Recognition of a bacterial NAD(P)-binding domain by a nanobody

The site on this bacterial NAD(P)-binding domain-containing protein posed a mixed chemical problem. Its helices and loops placed small and aliphatic side chains among arginines and acids, so a partner had to cover nonpolar surface while accommodating both kinds of charge. All structures and binding outcomes here were computed, not measured.

Target: MTLPTGWLPEIGVIGTGRMGTRLAAMFARAGRRVILGSRDPRRAEAIVEALGVPRLHAGTYEDAASAPAVLPALFLRDELIQHLEALRGHLSGKLLIDISNPFNDDYSDFLTPWDGSSAELLQQQFPEARIVGAFKNVWSEVFDRPLFDGVTSDVLVTGDDELAKQAFLNLAADTPFRYLDAGPLRNSRTVERLTLLTGRLGRQLDIYPTMNWRLLGQTVKAA

Starting nanobody: EVQLVESGGGLVQPGGSLRLSCAASDYISSFFLMGWYRQAPGKGREFVAAIFSDESINYADSVKGRFTISRDNSKNTVYLQMNSLRAEDTAVYYCAAISLRGDPSVYWGQGTQVTVSS

Computed backbone of the complex, before any changes:
Amino acid sequence: MTLPTGWLPEIGVIGTGRMGTRLAAMFARAGRRVILGSRDPRRAEAIVEALGVPRLHAGTYEDAASAPAVLPALFLRDELIQHLEALRGHLSGKLLIDISNPFNDDYSDFLTPWDGSSAELLQQQFPEARIVGAFKNVWSEVFDRPLFDGVTSDVLVTGDDELAKQAFLNLAADTPFRYLDAGPLRNSRTVERLTLLTGRLGRQLDIYPTMNWRLLGQTVKAA
Amino acid sequence: EVQLVESGGGLVQPGGSLRLSCAASDYISSFFLMGWYRQAPGKGREFVAAIFSDESINYADSVKGRFTISRDNSKNTVYLQMNSLRAEDTAVYYCAAISLRGDPSVYWGQGTQVTVSS
């Protein structure tokens, strides 16, 4: 990886899959310094070249993990924990942005019990990191065209570390979503399982996979 | 398999105009990005312009105000209108597309020569 002198990443995205590529592009287009990490450097380099977005560079998983914020874009069933274990030396004190949903292979159910979440599992396995759940409720295709007739949709953000949640919100500034603090990390149980309902409704209404949620409401006086 | 075919290159005098076309073998509305890149002799390939799936557009600083990217979904074609051409615009121009349906894939055309010469 060749970086300009003095250039420091703000966020490292691990994985060149559907979500990883979209999120790396989104953060870089919003002005963040991003490393897109891959085990195949030619793949990451080809993607970054074609994107043509300033502030986006290709690297290894280790290069991406060197950033102060790390976003693993890997599935739990594709050995997310094992890949993060290999990077453990980089994770102490890091903001770790968990986007994973614990789908089984055919997307029919979750690998986690009803009283657990992927986010909580990651925090248990990596207590030295500061886990924030984000984008779990957003299908990858939504990033391709994120406004629904000019209206932003919601990203539900969970975490037990309030400073880590604020750091995430700062990184996400100027991206085309409304970000809602959805409370403690255990609320990831609800946010992750919302995707099962969202997927079902999306297919039933013939809008899959380009659908998302917007919490509507009216401001309560003296809030 | 996606195929991209560029056309519209040629020889033009400084200050002239050319319009490049890139025809795709698949619906261009399905790509995350389509764009134009160029490679001058002895140099690396450089970004020129891109249009994203949300219709936002980026230009390299060196071409802003002179080049315009556009697309016509009904013709599966992306265009690059090049005005006020200069000698330094001489290059092979490549069309590229990124698909994020399934595993991310990058497709390149074979290129079309643009020569700006007095």

Numbering is sequential along each chain, not by an antibody scheme. Each mutant was built on, and compared with, the best design so far, called the template.

1. The mutant containing F52Y and L100E was predicted to bind about as tightly as the template. In CDR2, Y52 kept contact with target R29 and added a hydrogen bond to the target L51 backbone. In CDR3, E100 gave up leucine's contacts with target T21 and R22 and approached the like-charged target D144. Gain and loss may have cancelled.

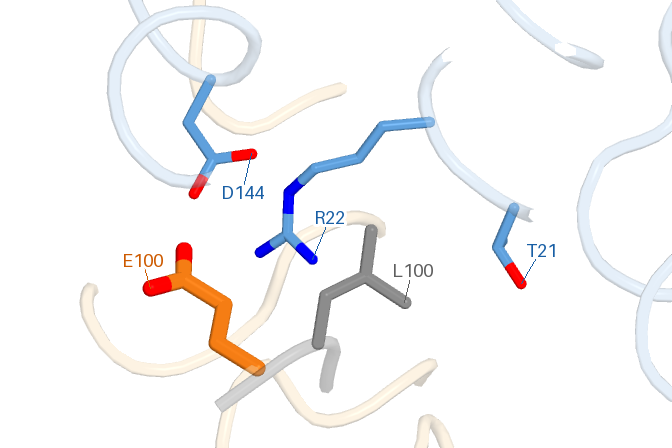
L100E near target T21, R22 and D144, with the old side chain gray, the new one orange and target residues blue. Throughout, dashed lines are the polar contacts of just the one model drawn; some don't hold up in repeat predictions, and the text doesn't count them.

2. Relative to the template, E55K with D103E weakened the predicted association. Binder E55 had formed a salt bridge with target R145, while D103 had only grazed target R43. The mutant could not be placed reliably, but repulsion between lysine and R145 was a plausible cause.

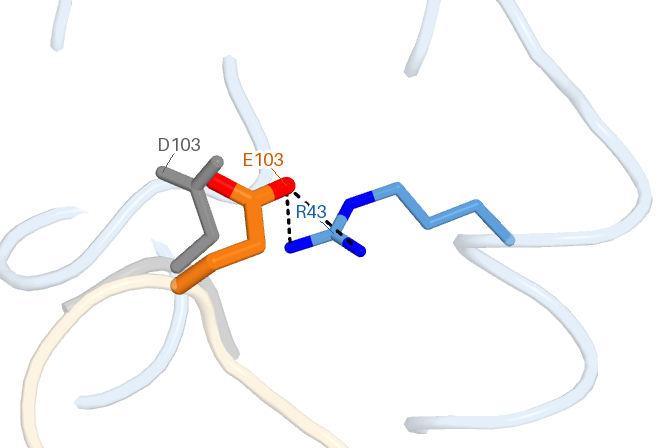
D103E beside target R43.

3. The D54N, E55Q mutant bound far worse in the model. These CDR2 acids had paired with target R29 and R145, respectively. No dependable structure emerged, although neutral amides would presumably suit this basic patch poorly.

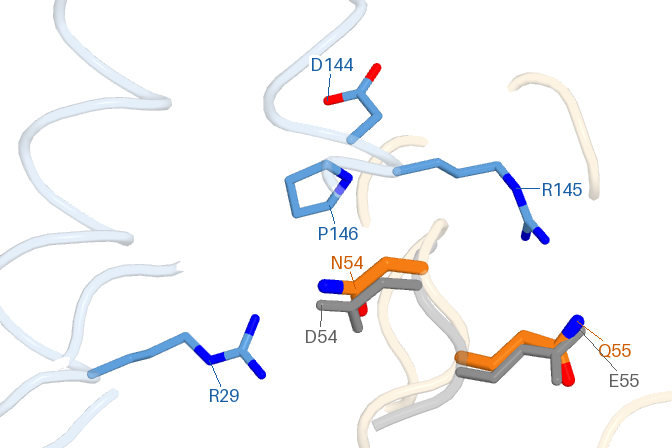
D54N and E55Q with target R29, D144, R145 and P146.

4. With E55G and L100A in place, predicted binding stayed about level. G55 lost the bridge to target R145, and A100 merely brushed target R22 and D144. Since the charge at 55 appeared dispensable, suspicion for the preceding loss fell more on D54N.

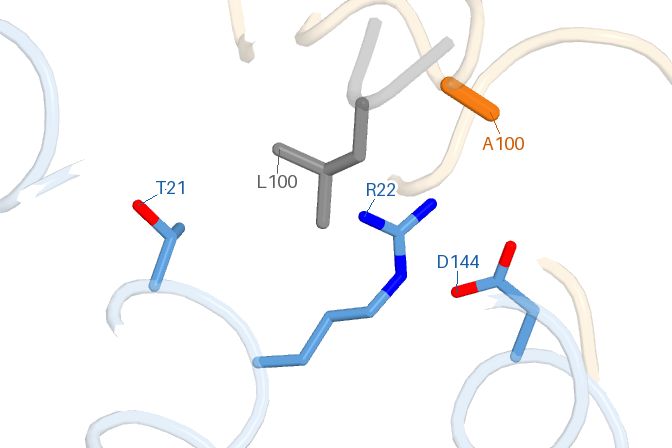
L100A with target T21, R22 and D144.

5. F32L and S56G gave a mutant with much the same computed affinity. In CDR1, leucine only skimmed the surface around target A25 and L51 that phenylalanine had covered, and G56 lost a hydrogen bond to target R29. New CDR3 contacts through P104 and V106 may have compensated.

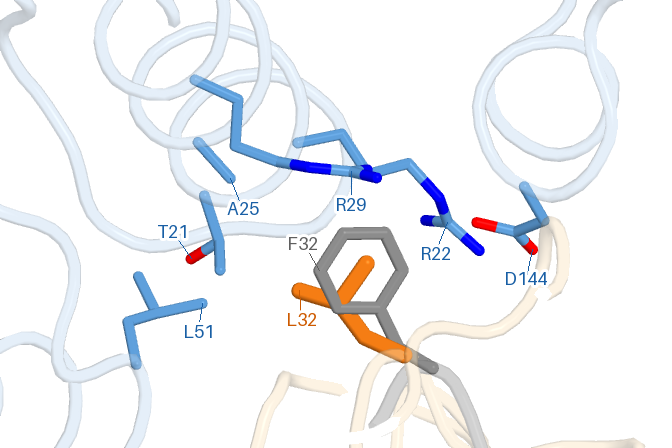
F32L among target T21, R22, A25, R29, L51 and D144.

6. The mutant containing F52W and G102Y was predicted to bind far more tightly, and became the template. Binder F52 had rested against target R29 alone, whereas the larger indole also reached target A25, L51 and V53. Y102, like glycine, hardly met target R18. Burial of nonpolar surface by tryptophan was the likelier explanation, though the replacements were not separated.

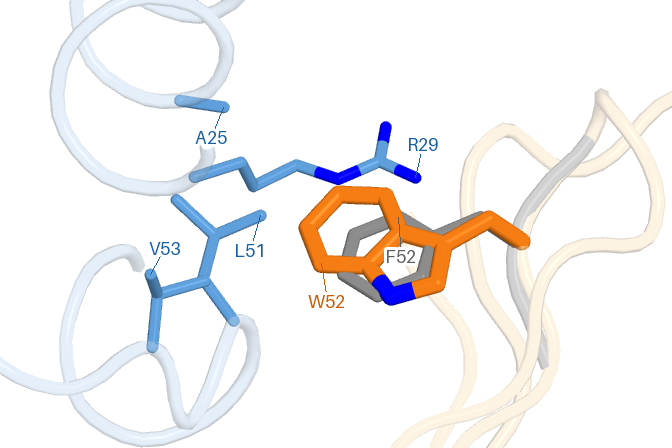
F52W with target A25, R29, L51 and V53.

7. Relative to this template, S53Y with I98M greatly weakened the modelled association. Y53 exchanged serine's hydrogen bonds with target D144 and R145 for one to the target F143 backbone. Binder D54 lost its backbone bond to D144, and binder E55 its salt bridge. M98 still lay against target A50 and L51, and also met I47, so the bulky ring displacing CDR2 seemed the likelier fault.

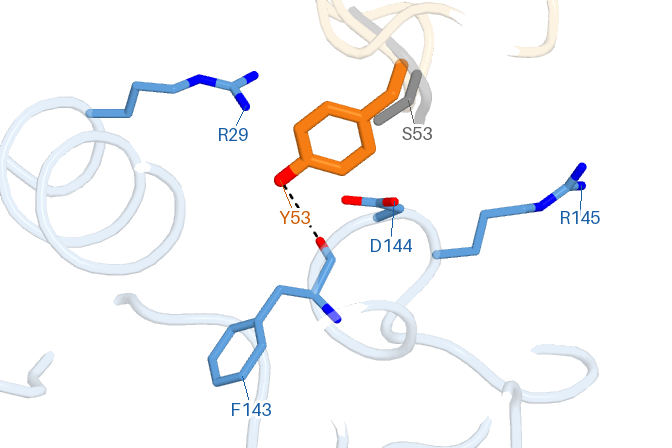
S53Y with target R29, F143, D144 and R145.

8. The L33I, L100I mutant bound better in the model and became the template. Both isoleucines kept the leucines' partners: target L51 for position 33, and target T21 and R22 for 100. Binder P104 gained contact with target T16 and T21, and V106 with target A46. CDR3 may have settled more closely, but neither replacement could be credited alone.

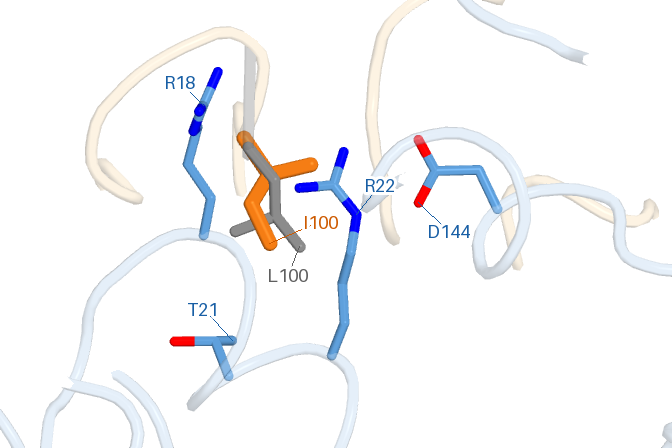
L100I with target R18, T21, R22 and D144.

9. With F32W and D54E in place, predicted binding fell sharply. W32 lost phenylalanine's hold on target R22, A25 and L51, while E54 left target R29 and D144 to pair with R145. The nanobody shifted, breaking framework contacts from Y37 to target A50 and from R45 to target E49. Either larger side chain may have been too much for the original fit.

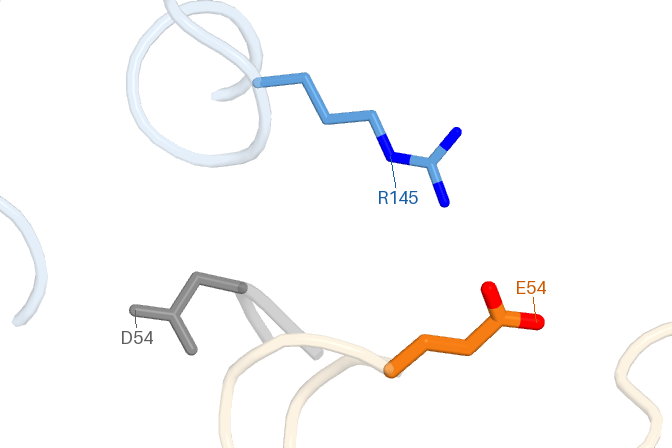
D54E near target R145, with the old binder laid onto the new pose.

10. E55D, N58S and I100L gave a mutant with about the template's computed affinity. D55 preserved the bridge to target R145, and S58 lost a marginal contact with target R29. L100 stayed against target T21 and R22 without the backbone hydrogen bond. Binder D54 also lost its bridge to R29, apparently at little net cost.

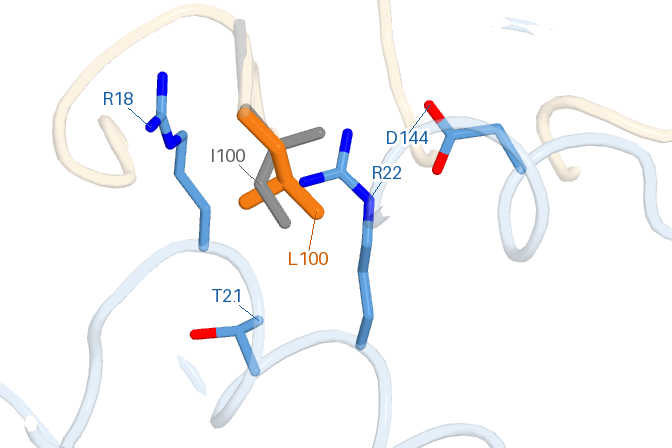
I100L with target R18, T21, R22 and D144.

11. The mutant containing E55D, I98L and I100L was predicted to bind more tightly, and became the template. D55 paired with target R145, L100 retained its backbone bond to target R22, and binder F32 regained target D144. L98 touched only target L51, where isoleucine had also met I47 and A50. Comparison with the preceding mutant pointed to I98L or to keeping N58, but the contacts offered no clear explanation.

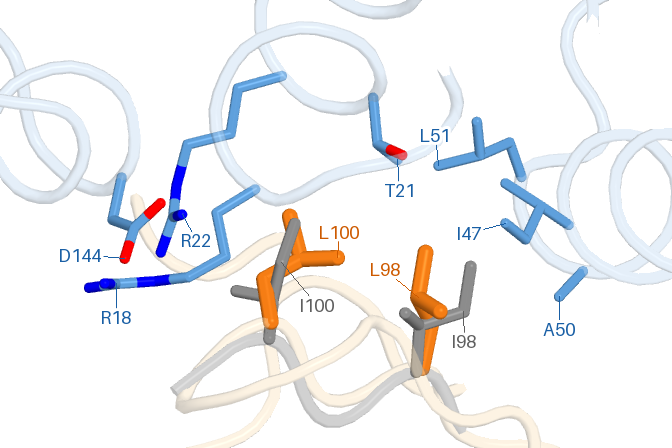
I100L and I98L with target R18, T21, R22, I47, A50, L51 and D144.

12. Relative to the new template, S53A with S105T scarcely altered the predicted association. A53 lost the hydroxyl's bond to target D144 but still lay against it and kept the backbone bond to target R145. Position 105 made no lasting contact in either form. Small size seemed to matter more at 53 than the hydroxyl.

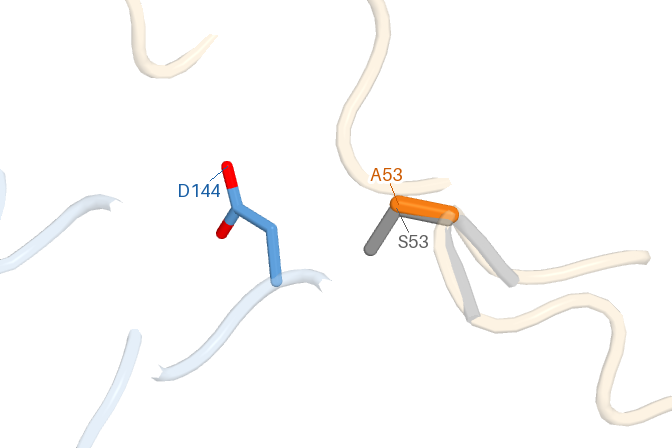
S53A beside target D144.

13. The R101Y, P104E mutant bound worse in the model. Y101 preserved the backbone bond to target R18. E104 gained a salt bridge with target R43 but lost proline's contact with R18. An exposed ion pair may not have repaid the loss of a rigid ring, though R101Y could also have contributed.

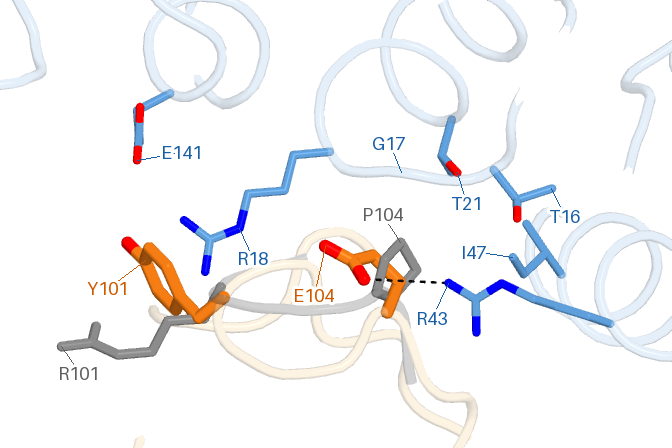
P104E and R101Y with target T16, G17, R18, T21, R43, I47 and E141.

14. With S53A and S56G in place, predicted binding held roughly steady. Alanine again kept the backbone bond to target R145, and position 56 only grazed target R29 before and after. Neither hydroxyl appeared necessary.

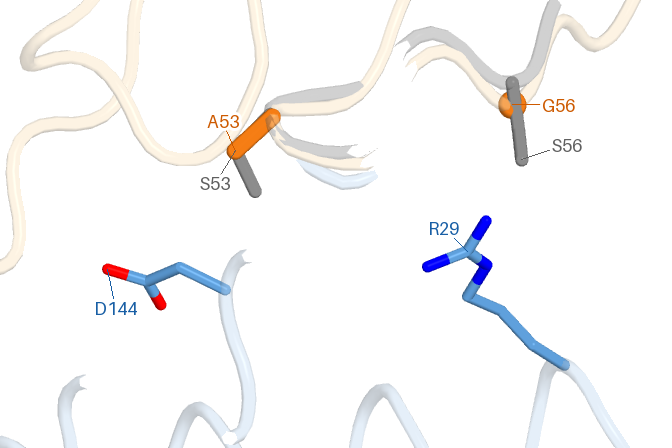
S53A and S56G with target R29 and D144.

15. F31L, S56G and D103E gave a mutant of similar computed affinity. Position 31 made no persistent contact, and 56 remained peripheral. The longer E103 reached target R43 and formed a salt bridge without evident benefit, perhaps because water competed for both charges.

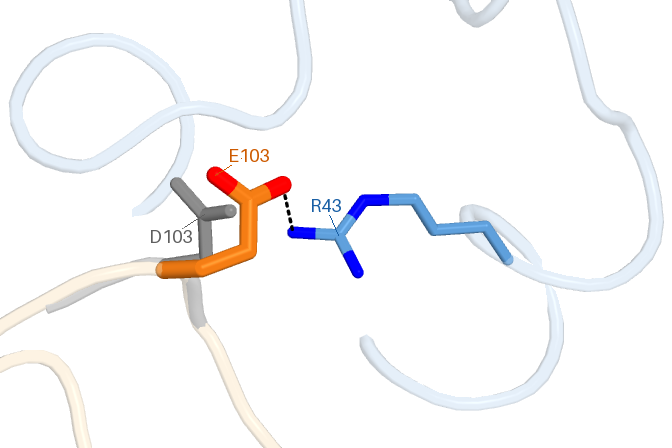
D103E and target R43.

16. The mutant containing W52D and P104A was predicted to bind far more loosely. D52 paired with target R29, but binder D54 lost that bridge, and the indole's cover of target A25, L51 and V53 vanished. A104 kept its backbone bond to target R43 while trading target G17 and R18 for I47. Lost nonpolar burial probably dominated, although proline's removal may have added to it.

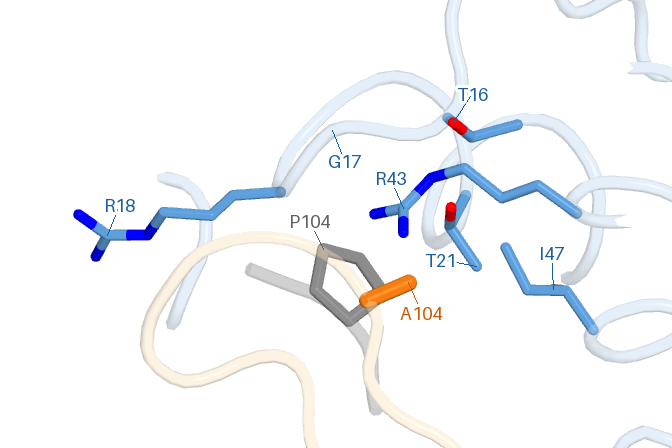
P104A with target T16, G17, R18, T21, R43 and I47.

17. Relative to the template, I57L with D103E left the predicted association essentially unchanged. Neither residue at 57 engaged the target steadily, and E103 again bridged to target R43. This tolerance suggested that E55K had caused the second mutant's loss.

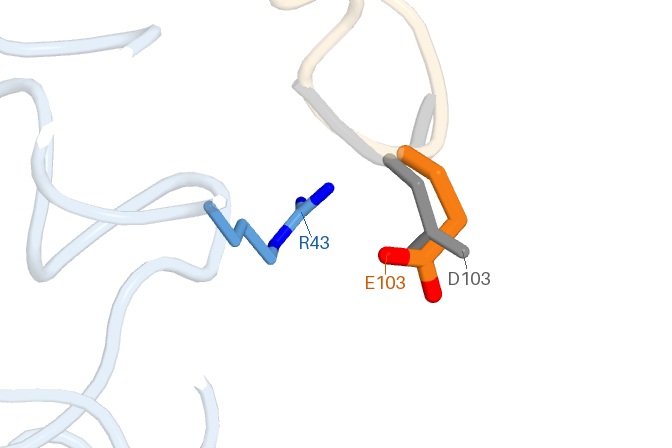
D103E next to target R43.

The best design was mutant 11, which differed from the start by L33I, F52W, E55D, I98L and G102Y. It was predicted to bind far better than the starting nanobody, with a confidently modelled interface.

Final nanobody: EVQLVESGGGLVQPGGSLRLSCAASDYISSFFIMGWYRQAPGKGREFVAAIWSDDSINYADSVKGRFTISRDNSKNTVYLQMNSLRAEDTAVYYCAALSLRYDPSVYWGQGTQVTVSS

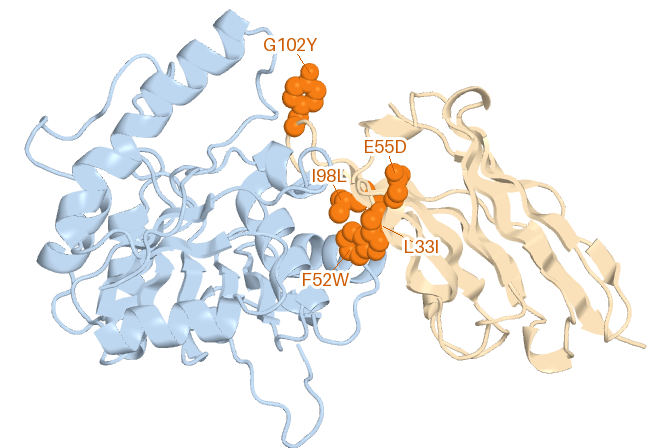
The final complex, with the target pale blue, the binder pale orange and side chains that differ from the start as orange spheres.

The predictions favored nonpolar cover around target A25, L51 and V53, supplied by tryptophan at binder position 52, phenylalanine at 32 and branched aliphatic residues at 33 and 98. Along the target's D144–R145 backbone, they favored serine or alanine at binder 53, followed by aspartate at 54, which also paired with target R29. An acid at 55 suited target R145 but appeared optional. Binder P104 lay against target G17 and R18, position 100 tolerated varied side chains, and the retained framework residues Y37, R45, F47 and W108 covered target E49 to G52.

The replacements to avoid, each tested only alongside another, were an acid at 52, a large ring at 53, an amide or longer acid at 54, lysine at 55, tryptophan at 32 and loss of proline at 104. Added salt bridges to target R43 brought no predicted gain; the models favored close nonpolar fit and an undisturbed CDR2 backbone.